User: The target is a DUF3168 domain-containing protein: MVEKTIKDYLQTSLGIPVRLEEEDNLGNEYVLIEKTGSGAEDHIKRATLAIQSYSMSLYGAAELNERVKEAMEKCIELDDICRCDLNSDYNYTDTSRKKYRYQAVFDIVHY
The starting minibinder is: NMLEELEELKKKIKSGEASIEDLKRIVDIYKKSDEDYIHFQALKLAQLYLIKNPESKEAKEIVEELKKIAKGSSPSGKMFVEIFEAQ

The predicted pose of the binder on its target:
Amino acid sequence: MVEKTIKDYLQTSLGIPVRLEEEDNLGNEYVLIEKTGSGAEDHIKRATLAIQSYSMSLYGAAELNERVKEAMEKCIELDDICRCDLNSDYNYTDTSRKKYRYQAVFDIVHY
Amino acid sequence: NMLEELEELKKKIKSGEASIEDLKRIVDIYKKSDEDYIHFQALKLAQLYLIKNPESKEAKEIVEELKKIAKGSSPSGKMFVEIFEAQ
């Protein structure tokens, strides 16, 4: 699962909780990863990952999002990843839960 | 086996200890195998070598030759090269 590979990579790189689903007690600063799409052609797989940066403030979420983008620029060094392209990123504050959040969407090509 | 050798070459590339001879060995492994995964890993490691050694004109020439070989050798090799070049 490429999303688990990215979760483990980002958790090591960022030094904060990174998860594939919302959990209790993640603290004030954490990252969630959601695979929003996938496909395959021959032996090459494509995945779209929405990576959500949560913080105590909008500025904090934006800063964490920048750290996520910086780390993801280097994920092509991981064994089976051949491309990792930033599709888009934006303020994605969860107004229903009043949580500051930025989202960065990545298109990943992997074996 | 070739996969174990590629894994050792990967470690050398990541640590900055790999040489142009290691890159030539990656090309040789590509040529000697018909396995799609070995071809994928060889091409990926050659690209990683260039990322780690961006000023090496010799490495660039070797990797361009490998890409030509891959494009001519199989549909999978052509697809791998196209994916790596679509940055």
Every structure and binding outcome discussed here is computed, not measured.

Would F40Y+M79F+F84D be a step backward for this binder?

Reply: No, predicted binding stands about still, though the pose changes. Binder Y40 keeps target I44 and C82 but trades D80 and Y111 for V109. Binder F79 leaves target D42 and I44 for R46, and D84 loses the phenylalanine's contact with target C82. The starting design stays.

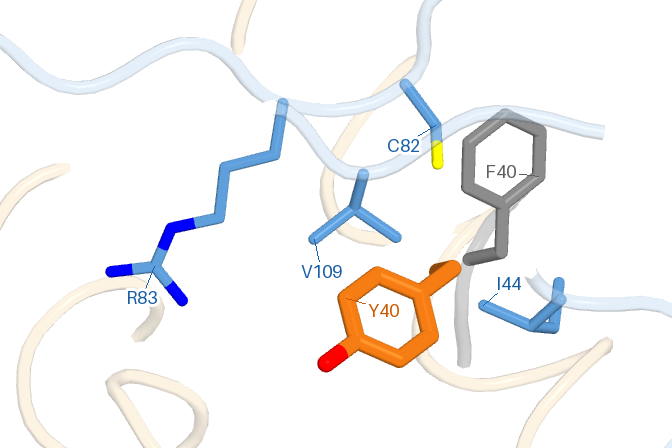
F40Y near target I44, C82, R83 and V109, with the old binder laid onto the new pose (old side chain gray, new orange, target blue). The close-ups each come from a single predicted structure, whose polar contacts are dashed; some don't hold up in repeat predictions, and the text doesn't count them.

User: What's the binding outcome of K44P+F84L?

Reply: A predicted reduction, with no reliable placement. Binder K44 normally hydrogen-bonds to the backbone of target I76 and L78, while F84 rests against target C82. Proline cannot make those bonds and may distort helix 3, but either substitution could be responsible.

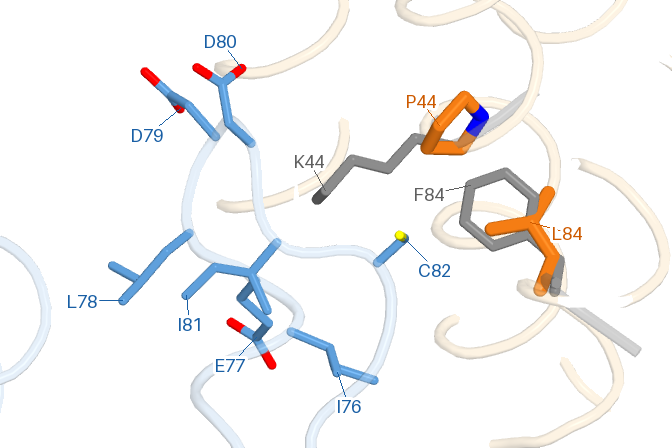
K44P+F84L laid onto the earlier pose, beside target I76 through C82.

User: Is F40A a neutral change as far as binding goes?

Reply: No, it's predicted to be detrimental, and the pose becomes uncertain. From helix 3, binder F40 nestles among target I44, D80, C82 and Y111. Alanine is probably too small to fill that space.

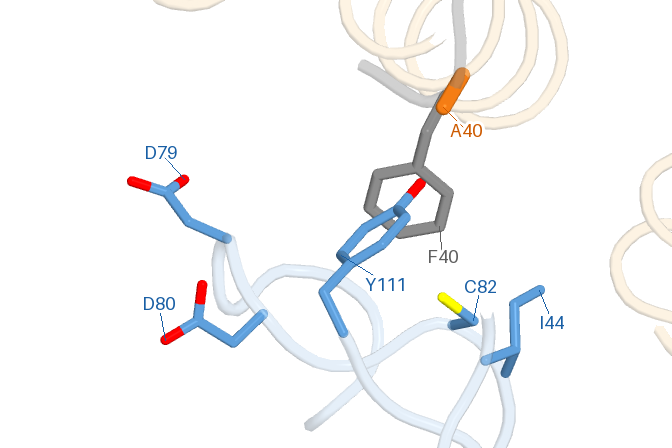
F40A with target I44, D79, D80, C82 and Y111.

User: Should I expect F40Y alone to boost binding?

Reply: No, expect little change. Tyrosine retains target D80, C82 and Y111, loses I44, and hydrogen-bonds to the D79 backbone. Binder K44 swaps packing against D79 for a backbone bond, while Q41 loses its bond to target D80. These gains and losses may cancel.

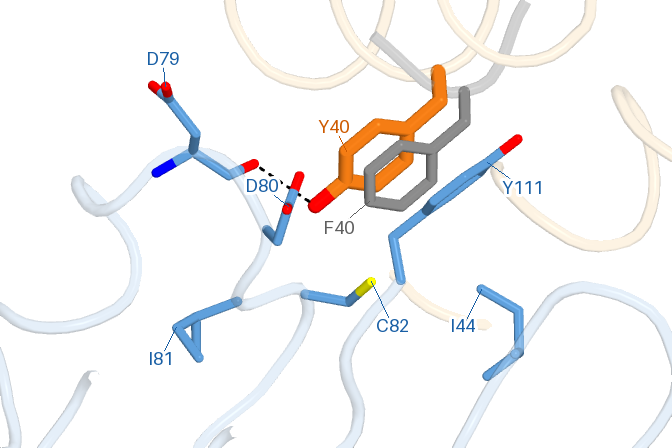
F40Y with target I44, D79 through C82, and Y111.

User: Does Q41E+K44R+F80V do anything to binding at all?

Reply: Yes, it weakens predicted binding, leaving no dependable pose. Binder Q41 hydrogen-bonds to target D79 and D80, acids that could repel glutamate. Arginine may fit the lysine's site poorly, and valine offers target I44 and Y111 less surface than binder F80 does. These effects cannot be separated here.

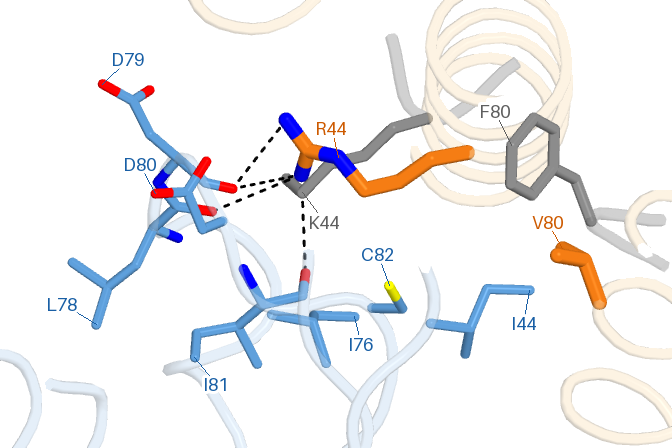
K44R+F80V with target I44, I76 and L78 through C82.

User: In what direction, if any, would K14L move binding to the target?

Reply: Upward in the predictions, making this the best design so far. In helix 1, lysine's hydrogen bond to the target E77 backbone gives way to leucine lying against that residue. Binder K10 now bonds to that backbone, and K44 to the backbone of target D79. Leucine may suit glutamate's nonpolar stem while a neighbour takes over the polar role.

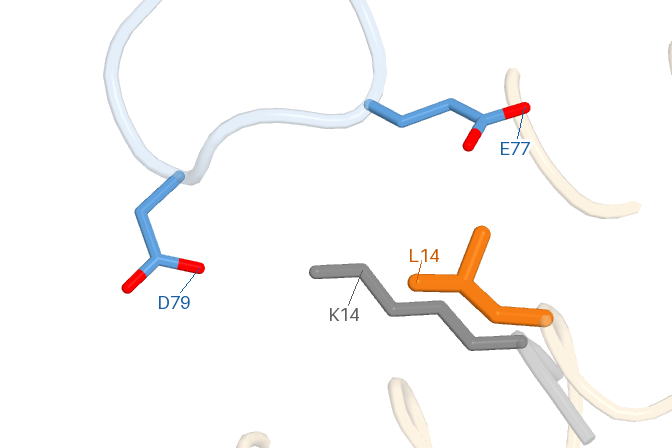
K14L with target E77 and D79.

User: With K14L carried forward, would F40A be a step backward?

Reply: Yes, modelled binding worsens sharply, and the binder has no clear placement. L14 apparently cannot compensate for removing the ring that meets target I44, D80, C82 and Y111.

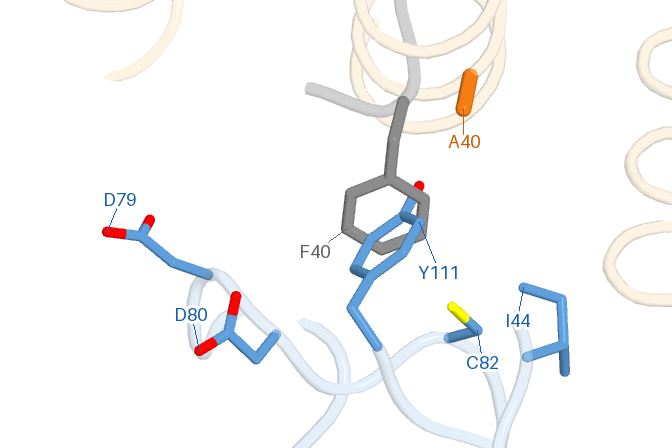
F40A beside target I44, D79, D80, C82 and Y111.

User: What's the binding outcome of D36E+M79F+F80I?

Reply: No meaningful shift is predicted, so they aren't kept. Binder E36 still touches target H43 but loses the hydrogen bond. Binder F79 trades target D42 for E41, and I80 loses target Y111, though both still cover I44. Binder I83 leaves I44 and gains a backbone hydrogen bond to target R83. This patch seems to accept varied hydrophobic shapes from helix 5.

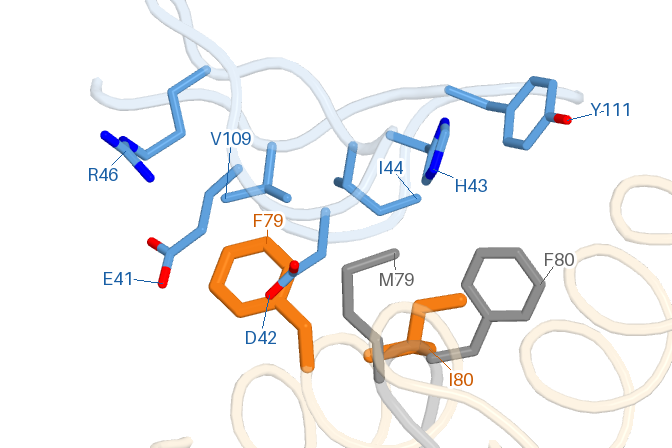
M79F+F80I with target E41 through I44, R46, V109 and Y111.

User: Is E35D a neutral change for binding?

Reply: Yes, it's predicted to be neutral and isn't kept. Neither acid makes lasting contact with the target from this binder loop.

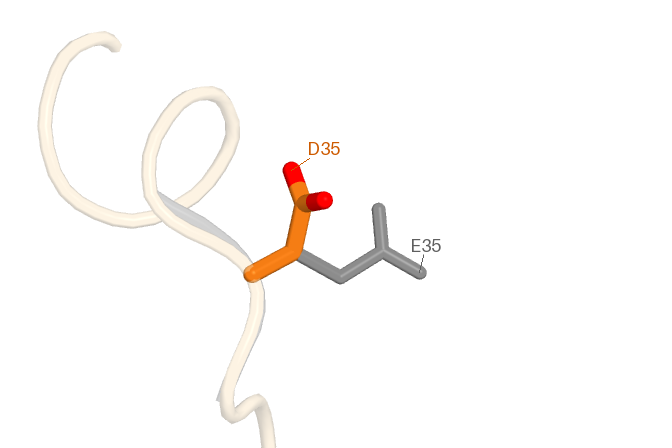
E35D, with no target residue near enough to draw.

User: Should I expect Q41T to boost binding?

Reply: No, expect no real change, so Q41 stays. The shorter threonine loses the hydrogen bonds to target D80 and the D79 backbone, while binder Y37 gains a backbone hydrogen bond to target Y111. Glutamine's bonds appear dispensable or readily offset.

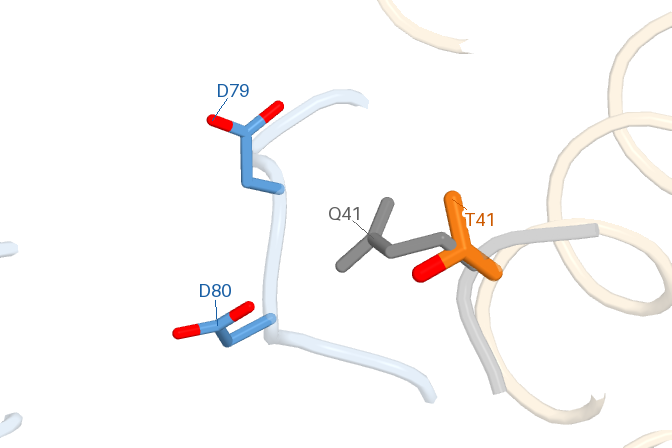
Q41T with target D79 and D80.

User: Does F40D+A86R do anything to binding?

Reply: Yes, it greatly weakens computed binding, and no trustworthy pose emerges. Binder A86 only grazes target R83, but arginine could bring like charges together. Aspartate removes the binder's ring and puts an acid near target D80. The F40A results make position 40 the likelier cause, without proving it.

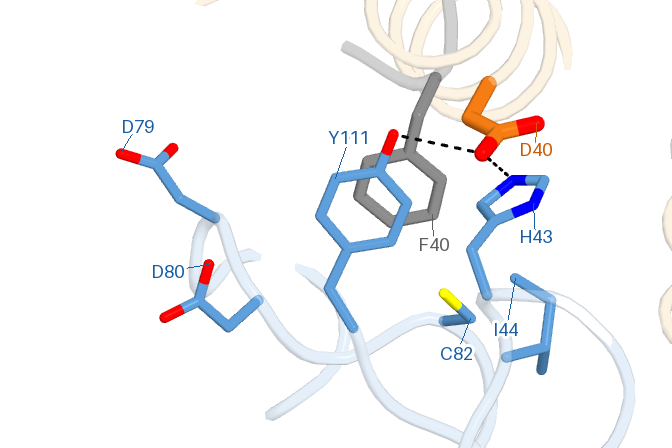
F40D with target H43, I44, D79, D80, C82 and Y111.

User: In what direction, if any, would L14M+K44L move binding?

Reply: Steeply downward in the predictions, with the pose unresolved. Methionine replaces the leucine against target E77, and binder position 44 loses the amine that bonds to the backbone of target I76, L78 and D79. Those carbonyls probably need a hydrogen-bond donor, though L14M may contribute.

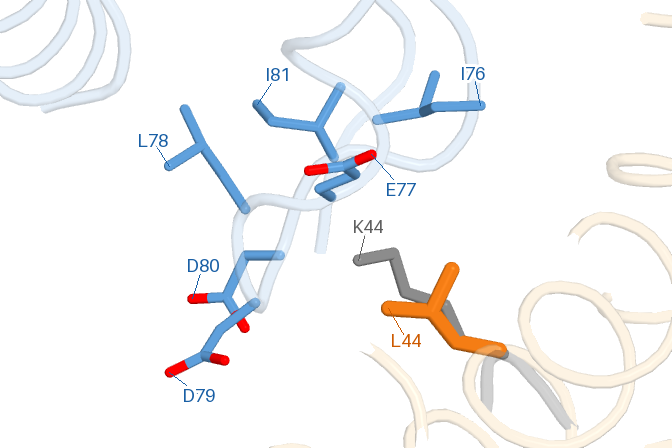
K44L laid onto the earlier pose, beside target I76 through I81.

User: Would Y37V+K44W+L48R be a step backward?

Reply: Yes, predicted binding is far worse, with no convincing placement. Valine cannot reproduce binder Y37's hydrogen bond to target D80 or its ring contact with Y111. Tryptophan may crowd the backbone that binder K44 engages, and arginine adds charge where binder L48 brushes target I76 and E77. Any of these could matter.

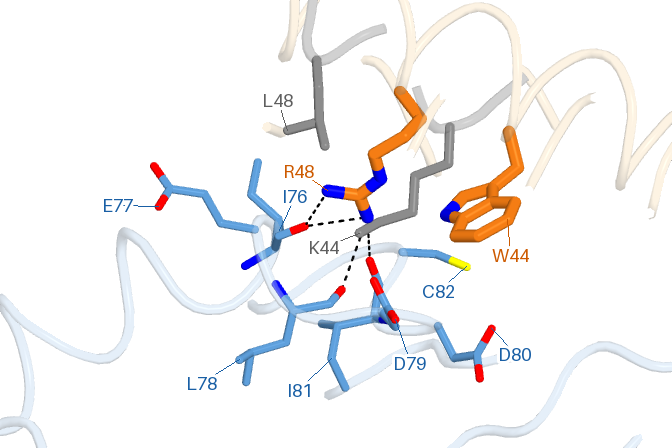
K44W+L48R with target I76 through C82.

User: What's the binding outcome of F40Y+S76A?

Reply: A predicted improvement, and both join the best design so far. Binder Y40 again gives up target I44 and bonds to the D79 backbone, keeping D80, C82 and Y111. Binder position 76 only skims target H43 before and after. Alanine might steady helix 5, but F40Y was neutral in the starting design and S76A is untested alone, so the contacts don't settle the credit.

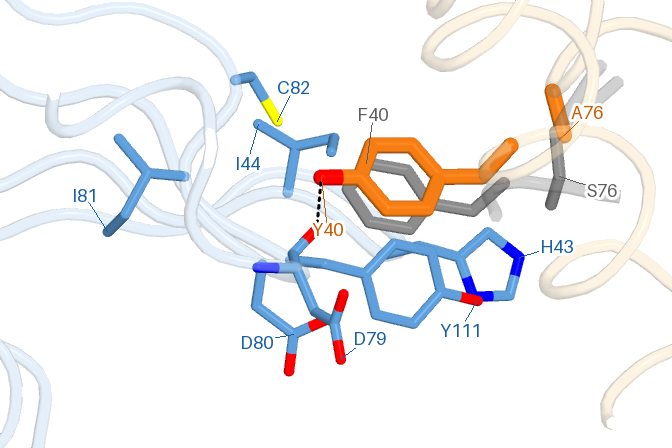
F40Y+S76A with target H43, I44, D79 through C82, and Y111.

User: Is Q41R a neutral change on that design?

Reply: No, it's predicted to be beneficial and is carried forward. Glutamine's hydrogen bond to the target D79 backbone is replaced by packing and a salt bridge with D79. A long, positive side chain plausibly suits this acidic loop in a way neither glutamine nor threonine can.

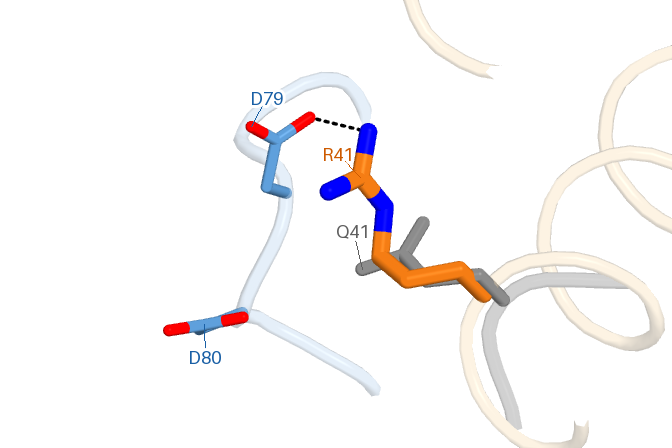
Q41R with target D79 and D80.

User: Should I expect F80I to boost binding?

Reply: No, expect about the same, so it isn't adopted here. Binder I80 holds target I44 but loses Y111, and binder K10 loses its bond to the target E77 backbone. A ring seems optional at this position.

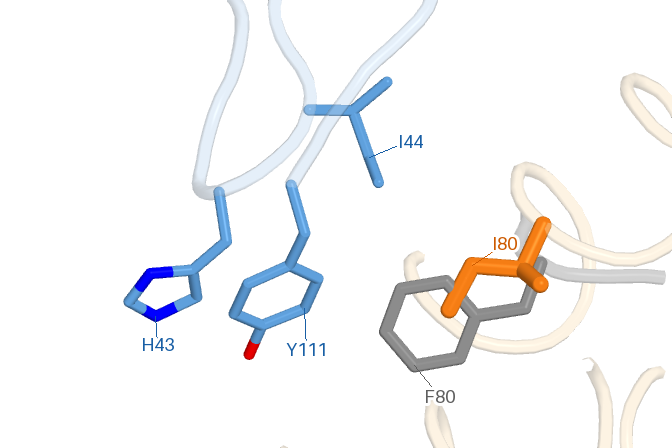
F80I with target H43, I44 and Y111.

User: Does H39Q+G77L+F80I do anything to binding at all?

Reply: Yes, it strengthens predicted binding, giving the best design so far. Binder I80 meets target I44 and C82 instead of I44 and Y111. Binder D36 lets go of target H43, and binder I83 of target I44. Binder positions 39 and 77 make no persistent target contact before or after. Since F80I alone is neutral, H39Q or G77L probably contributes, perhaps through the binder's own fold, but the contacts don't explain the gain.

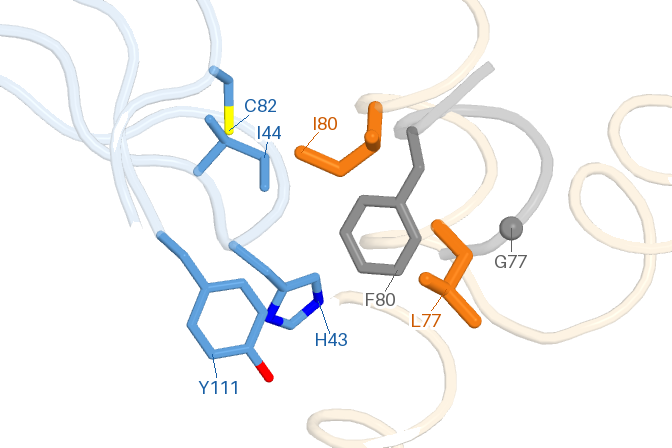
G77L+F80I with target H43, I44, C82 and Y111.

User: Which design is best overall?

Reply: The one carrying K14L+H39Q+F40Y+Q41R+S76A+G77L+F80I. It is predicted to bind far better than the start, with a confidently modelled interface. Its sequence is: NMLEELEELKKKILSGEASIEDLKRIVDIYKKSDEDYIQYRALKLAQLYLIKNPESKEAKEIVEELKKIAKGSSPALKMIVEIFEAQ

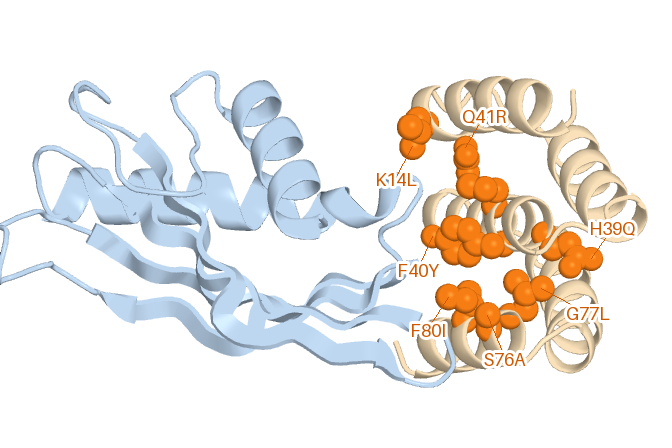
The final complex, with the target pale blue, the binder pale orange and side chains that differ from the start as orange spheres.

User: What does this target want from a binder?

Reply: The predictions favor a helix 3 that engages the target's acidic loop and the hydrophobic surface beside it. That means an aromatic ring at binder position 40 against target D80, C82 and Y111, arginine at 41 paired with target D79, and lysine at 44 donating hydrogen bonds to the backbone of target I76, L78, D79 and I81. Binder Y37 adds contacts with target D80 and Y111.

On one side, leucine is favored at binder position 14 against target E77, while binder K10 and K52 form salt bridges with target D79 and E77, respectively. On the other, hydrophobic binder positions 76, 79, 80, 83 and 84 cover target I44, C82, R83 and V109, with some latitude in shape at 79 and 80.

The predictions argue most directly against removing the ring at binder position 40. Replacing binder K44 also looks risky, since every design that does so fares worse, although each carries other substitutions. More tentatively, they discourage adding acids that face target D79 and D80.